# Redesigning a nanobody against TFB5

The target was general transcription and DNA repair factor IIH subunit TFB5, from Dikarya.

Target sequence: MPKAQKGALLQCDPPQMAMVRKIDRESGHAYILEEIDDRTCLVKENKVEEIKAKVKELMDAAMGMDEDDNDDKDSDLD

Starting nanobody, numbered sequentially along the chain: QVQLVESGGGLVQPGGSLRLSCAASGSIFSSNVRGWYRQAPGKQRELVAHIFSDDSAKYADSVKGRFTISRDNAKNTVYLQMNSLKPEDTAVYYCNEYVPDPPDSFGLRIYRASSWGQGTQVTVSS

All structures and effects of sequence changes were computed, not measured.

## p.Ser105Val

Ser105, in the binder's CDR3 loop, had no lasting contact with the target. Replacing it with valine left predicted affinity about the same. Valine found no partner either, and the running best kept serine.

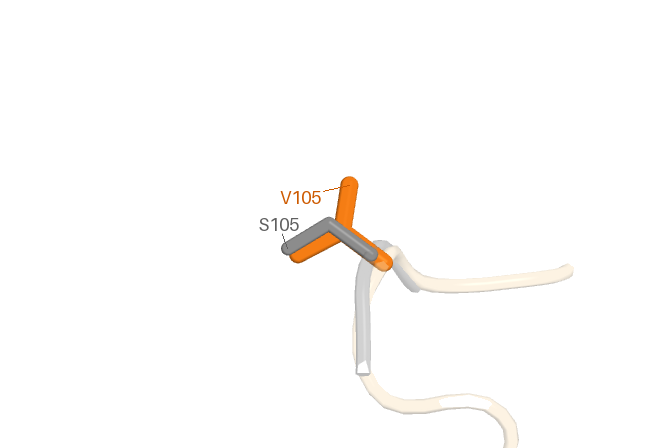
The p.Ser105Val replacement, with the old side chain gray, the new one orange and no target residues (otherwise blue) near enough to draw. Dashes in these pictures mark polar contacts in a single prediction; the discussion ignores those that don't recur across predictions.

## p.Phe106Tyr + p.Gly107Ile

In CDR3, Phe106 lay against the target's Lys52, Lys56 and Met59 and made a backbone hydrogen bond to Gln16, while Gly107 only grazed the surface. This mutant was predicted to bind about as strongly as the running best and was not kept. Tyr106 lost its contacts while Ile107 met the target's Gln16 and Met59, so loss and gain may have cancelled.

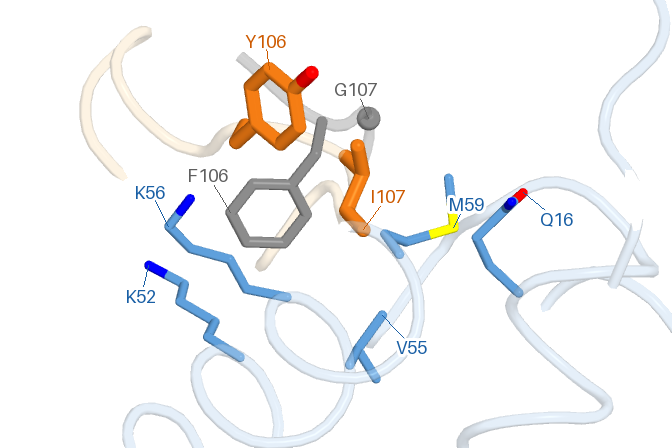
The p.Phe106Tyr + p.Gly107Ile replacements with target Gln16, Lys52, Lys56 and Met59.

## p.Lys58Asn

Lys58, in CDR2, formed a salt bridge with the target's Asp37. With asparagine there, predicted affinity rose sharply, and this became the running best. Asn58 gave up the bridge and settled against the target's Ile36. A compact, neutral side chain may fit here better than a long, charged one, though the contacts hardly explain so large a gain.

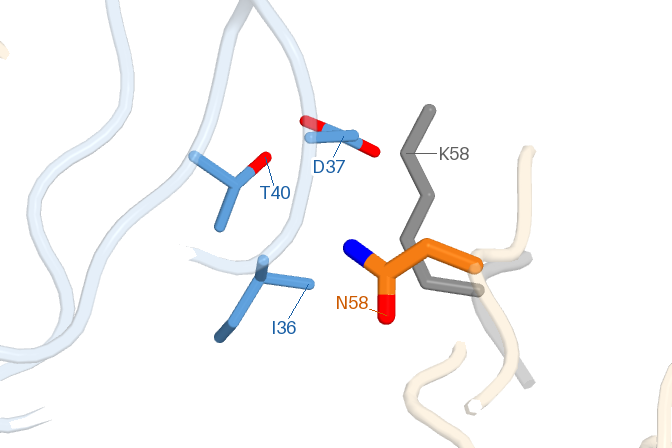
The p.Lys58Asn replacement with target Ile36, Asp37 and Thr40.

## p.Phe52Asp

The binder's Phe52, also in CDR2, rested on the target's Gln11. Aspartate greatly weakened predicted affinity. It only brushed Gln11, probably because a short, charged group could not supply the ring's broad nonpolar face.

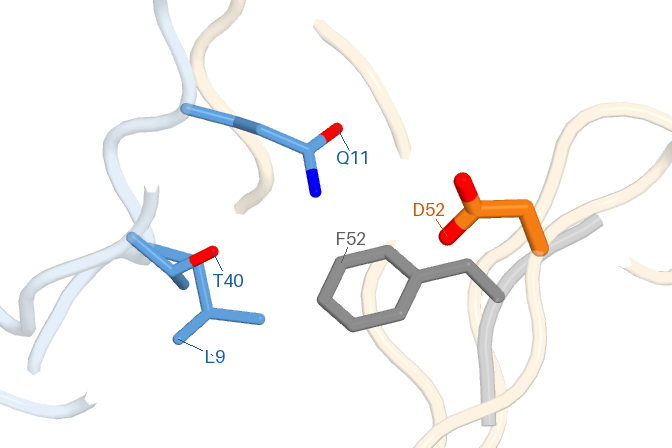
The p.Phe52Asp replacement with target Leu9, Gln11 and Thr40.

## p.Asn58Ile

Asn58 sat against the target's Ile36. The isoleucine mutant was predicted to bind more weakly than the running best. Ile58 touched both Ile36 and Thr40, so added contact was not enough; a branched, nonpolar side chain may suit this partly polar patch poorly.

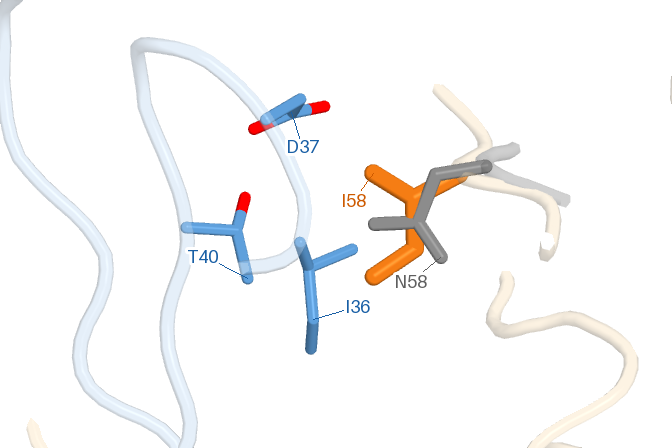
The p.Asn58Ile replacement with target Ile36, Asp37 and Thr40.

## p.Asn58Asp + p.Tyr98Pro

Asn58 touched the target's Ile36, and Tyr98 in CDR3 covered its Leu9 and Leu42. With both replaced, predicted affinity fell steeply, and the binder could not be placed reliably on the target. Aspartate might repel the target's Asp37, while proline would remove an aromatic ring and could distort the backbone. Either could have been responsible.

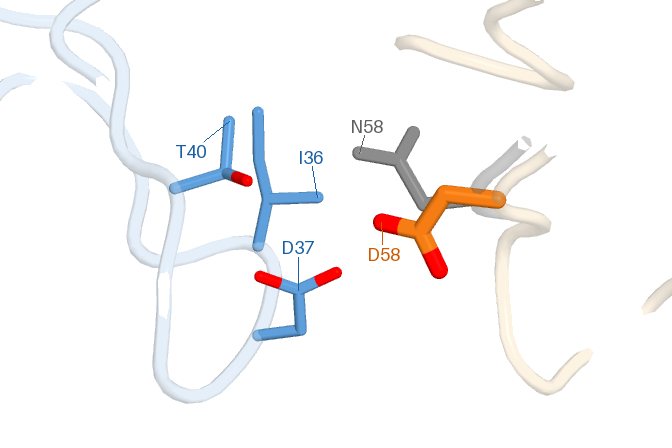
The p.Asn58Asp replacement, laid onto the earlier design's pose, with target Ile36, Asp37 and Thr40.

## p.Tyr98Trp + p.Ser105Val

Tyr98 lay over the target's Leu9 and Leu42, while Ser105 still lacked a partner. The pair improved predicted affinity and became the running best, alongside Asn58.

Trp98 kept both leucines and reached the target's Gln5 and Ala8, and Val105 met its Lys52. The binder's Tyr37 also gained contact with Gln5, though its Arg112 lost a salt bridge to Glu49. The larger ring plausibly covered more of the nonpolar strand surface. Valine alone had changed little earlier, but tryptophan was not tested alone, so the credit belongs to the pair.

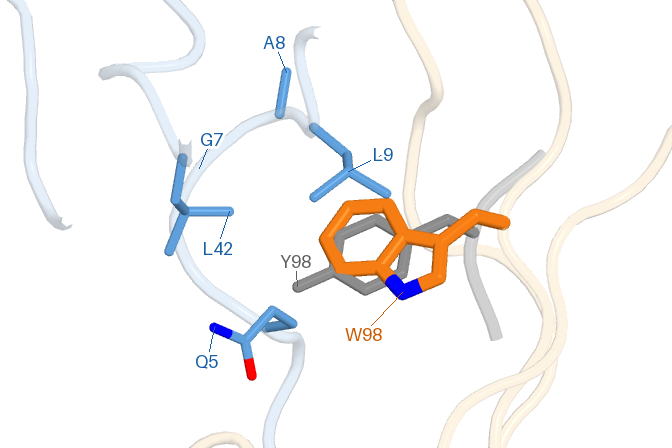
The p.Tyr98Trp replacement with target Gln5, Ala8, Leu9 and Leu42.

## p.Gly107Tyr + p.Leu108Asn

Gly107 skimmed the surface, whereas its CDR3 neighbor Leu108 nestled among the target's Leu10, Cys12, Gln16, Lys52 and Val55. This mutant was predicted to bind more weakly than the running best. Tyr107 reached Gln16, but Asn108 held no steady contact. A polar amide may have been a poor match for that largely nonpolar pocket.

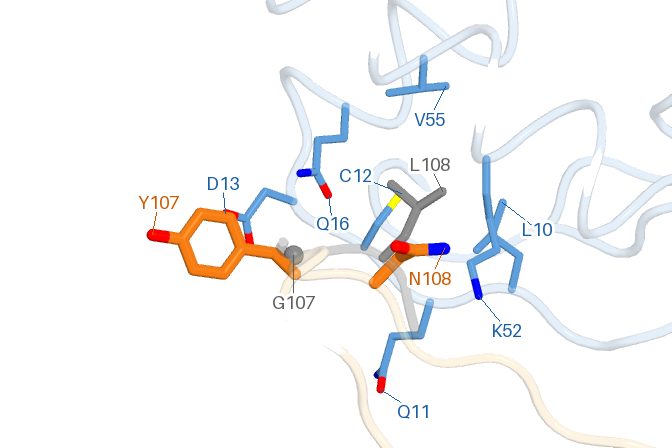
The p.Gly107Tyr + p.Leu108Asn replacements with target Leu10, Cys12, Gln16, Lys52 and Val55.

## p.Phe52His + p.Asn58Phe

In the running best, Phe52 lay against the target's Leu9 and Gln11, and Asn58 touched Ile36 and hydrogen-bonded to Thr40. With these replacements, predicted affinity dropped sharply. His52 hydrogen-bonded to Gln11 but left Leu9, and Phe58 leaned on Asp37 instead. The binder's Leu47 also lost Ile36. New polar contact apparently could not repay the lost packing.

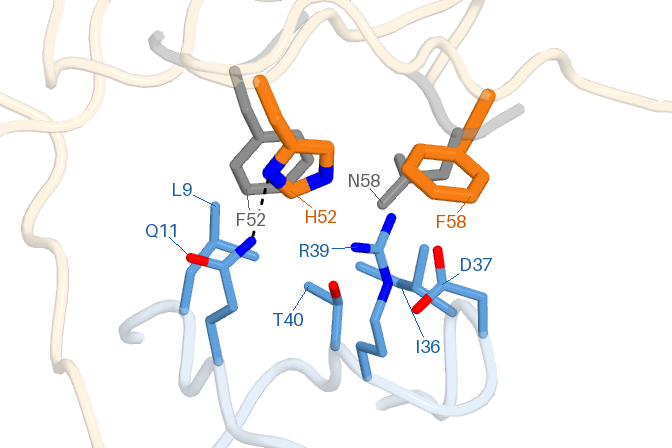
The p.Phe52His + p.Asn58Phe replacements with target Leu9, Gln11, Ile36, Asp37 and Thr40.

## p.Asn58Gln + p.Asp104Tyr

Asn58 engaged the target's Ile36 and Thr40, while Asp104 in CDR3 formed a salt bridge with its Lys52, close to the like-charged Glu49. The double replacement weakened predicted affinity. Gln58 kept its partners and added a hydrogen bond to Asp37, but Tyr104 made no lasting contact. The binder's Asp101 took over the bridge, while its Phe52 lost Leu9 and its Leu108 lost Lys52. This reshuffling may have been costly, but neither replacement can be singled out.

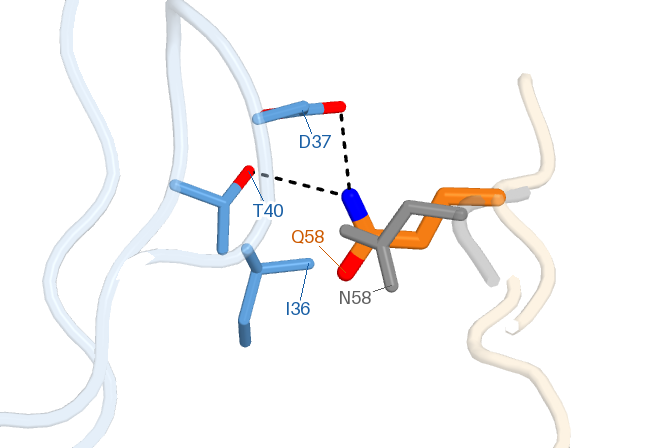
The p.Asn58Gln replacement with target Ile36, Asp37 and Thr40.

## p.Phe52Tyr

Phe52 rested on the target's Leu9 and Gln11, and tyrosine added just a hydroxyl. The mutant was predicted to bind more weakly than the running best. Tyr52 made only glancing contacts, and the binder's Asn58 lost its hydrogen bond to the target's Thr40. The hydroxyl may have nudged the ring out of place and disturbed its neighbor.

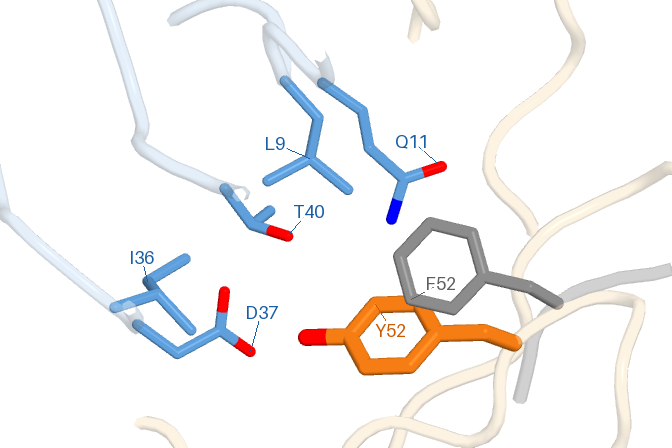
The p.Phe52Tyr replacement with target Leu9, Gln11, Ile36, Asp37 and Thr40.

## p.Gly107Leu + p.Leu108Gln

Gly107 lightly touched the target around Gln11 and Gln16, beside the pocket holding Leu108. With both replaced, predicted affinity fell. Leu107 found no partner, and Gln108 retained only the target's Cys12, again suggesting that an amide fits the pocket poorly.

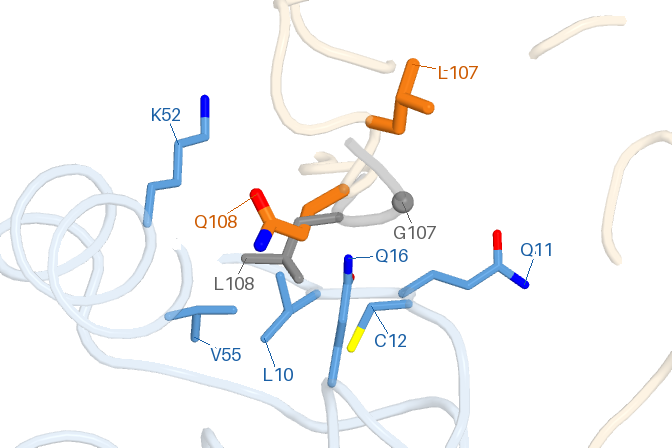
The p.Gly107Leu + p.Leu108Gln replacements with target Leu10, Cys12, Gln16, Lys52 and Val55.

## p.Phe106Leu + p.Leu108Tyr

Phe106 touched the target's Met59 and made its backbone hydrogen bond to Gln16, while Leu108 filled the pocket. These replacements lowered predicted affinity. Leu106 kept the bond but traded Met59 for Lys52. Tyr108 held the target's Cys12, Lys52 and Val55 but missed Leu10 and Gln16, perhaps being too bulky to seat fully.

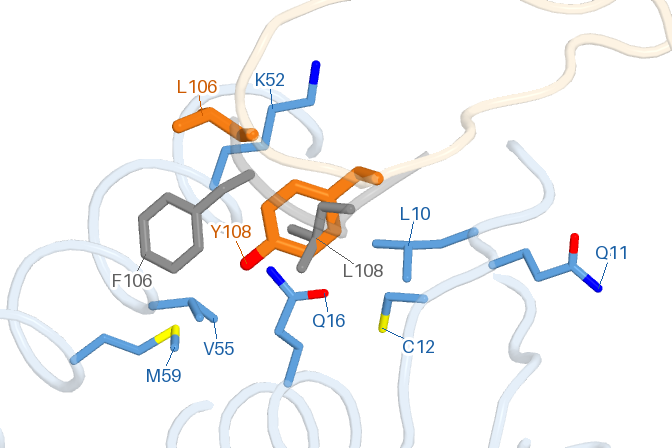
The p.Phe106Leu + p.Leu108Tyr replacements with target Leu10, Cys12, Gln16, Lys52, Val55 and Met59.

## p.Gly107Asn

Gly107 grazed the target's Gln11, Cys12, Asp13 and Gln16. The asparagine mutant was predicted to bind about as strongly as the running best, which kept glycine. Asn107 brushed the same residues, suggesting room for a modest side chain but little to gain from it.

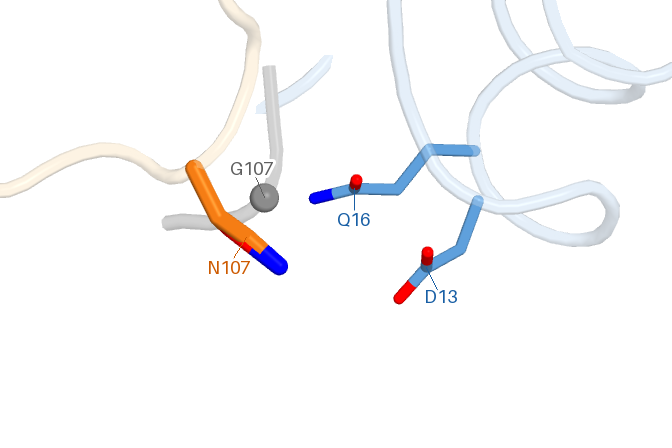
The p.Gly107Asn replacement with target Asp13 and Gln16.

## p.Leu108Ala

Leu108 linked the target's Leu10 and Cys12 with its helical Gln16, Lys52 and Val55. With alanine there, predicted affinity fell. Ala108 reached only Cys12, probably leaving the pocket underfilled. This single replacement supported what the earlier pairs had suggested: leucine itself mattered.

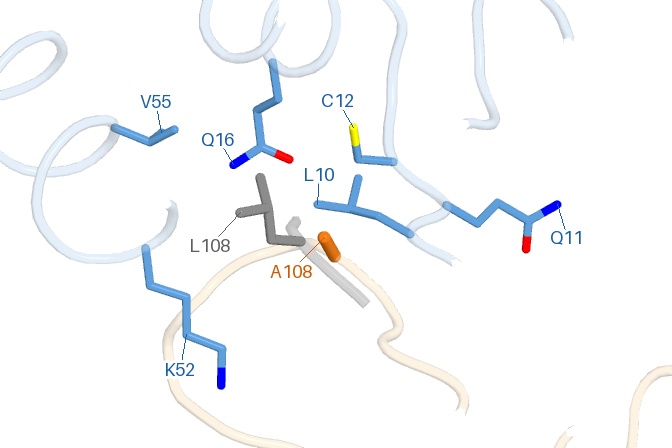
The p.Leu108Ala replacement with target Leu10, Cys12, Gln16, Lys52 and Val55.

## p.Val33Lys + p.Phe106Trp

Val33, in CDR1, just brushed the target's Leu9, and Phe106 lay against Met59. The pair greatly weakened predicted affinity. Trp106 kept its contacts and added the target's Met63. Lys33 hydrogen-bonded to Gln11, but the binder's Phe52 lost both Leu9 and Gln11. Lysine may have crowded that ring aside, though it was not tested alone.

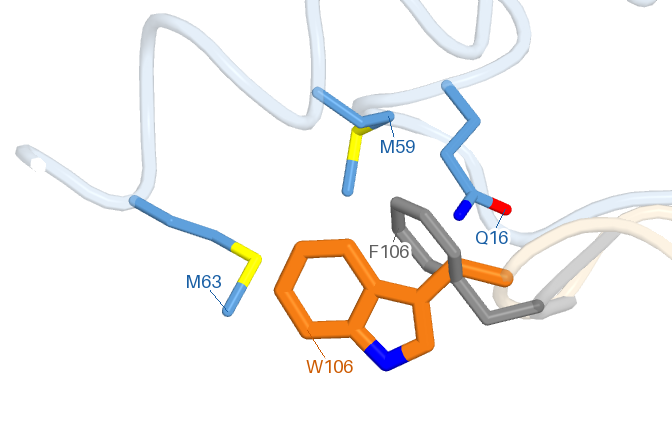
The p.Phe106Trp replacement with target Gln16, Met59 and Met63.

## p.Val33Ser + p.Phe52Ile

Val33 grazed the target's Leu9, while Phe52 covered Leu9 and Gln11. This mutant was predicted to bind far more weakly than the running best. Ser33 made no steady contact, Ile52 only skimmed Gln11, and the binder's Asn58 lost its hydrogen bond. Shrinking both side chains probably left the strand poorly covered.

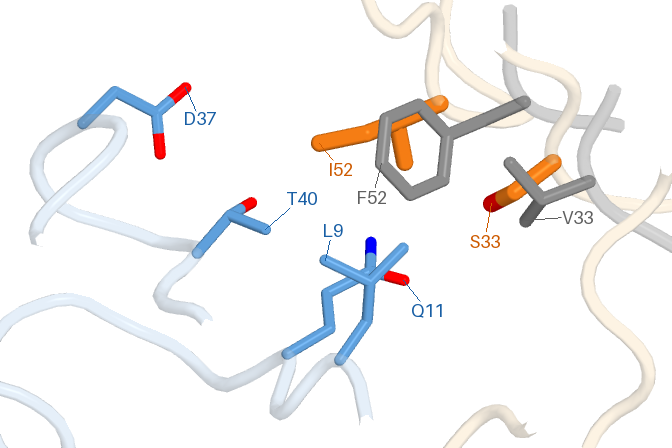
The p.Val33Ser + p.Phe52Ile replacements with target Leu9, Gln11, Asp37 and Thr40.

## The final design and what TFB5 wants

The best design overall carried p.Lys58Asn + p.Tyr98Trp + p.Ser105Val. It was predicted to bind far more strongly than the starting nanobody, with a confidently modelled interface.

Final sequence: QVQLVESGGGLVQPGGSLRLSCAASGSIFSSNVRGWYRQAPGKQRELVAHIFSDDSANYADSVKGRFTISRDNAKNTVYLQMNSLKPEDTAVYYCNEWVPDPPDVFGLRIYRASSWGQGTQVTVSS

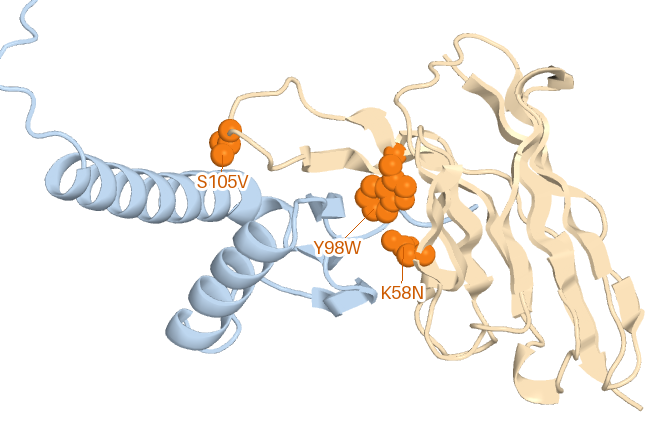
The final complex, with the target pale blue, the binder pale orange and side chains that differ from the start as orange spheres.

The predictions favor a binder built around the target's Leu9 to Gln11 strand. The binder's Arg109 and Tyr111 paired with it through backbone hydrogen bonds, and Ile110 touched the target's Leu10 and Val48, although these positions were never varied.

Around that core, they favor phenylalanine at binder position 52, over Leu9 and Gln11; a small neutral amide at 58, beside Ile36 and Thr40; and leucine at 108, in the pocket between strand and helices. They also favor tryptophan at 98, over Leu9 and Leu42, together with valine at 105. Position 107 tolerated asparagine, while the evidence for keeping Val33, Asp104 and Phe106 came only from paired replacements.

The predictions argue against charge or an added hydroxyl at binder position 52, lysine or isoleucine at 58, and smaller, polar or bulkier residues at 108. Above all, they discourage trading well-fitted packing for an extra hydrogen bond or salt bridge.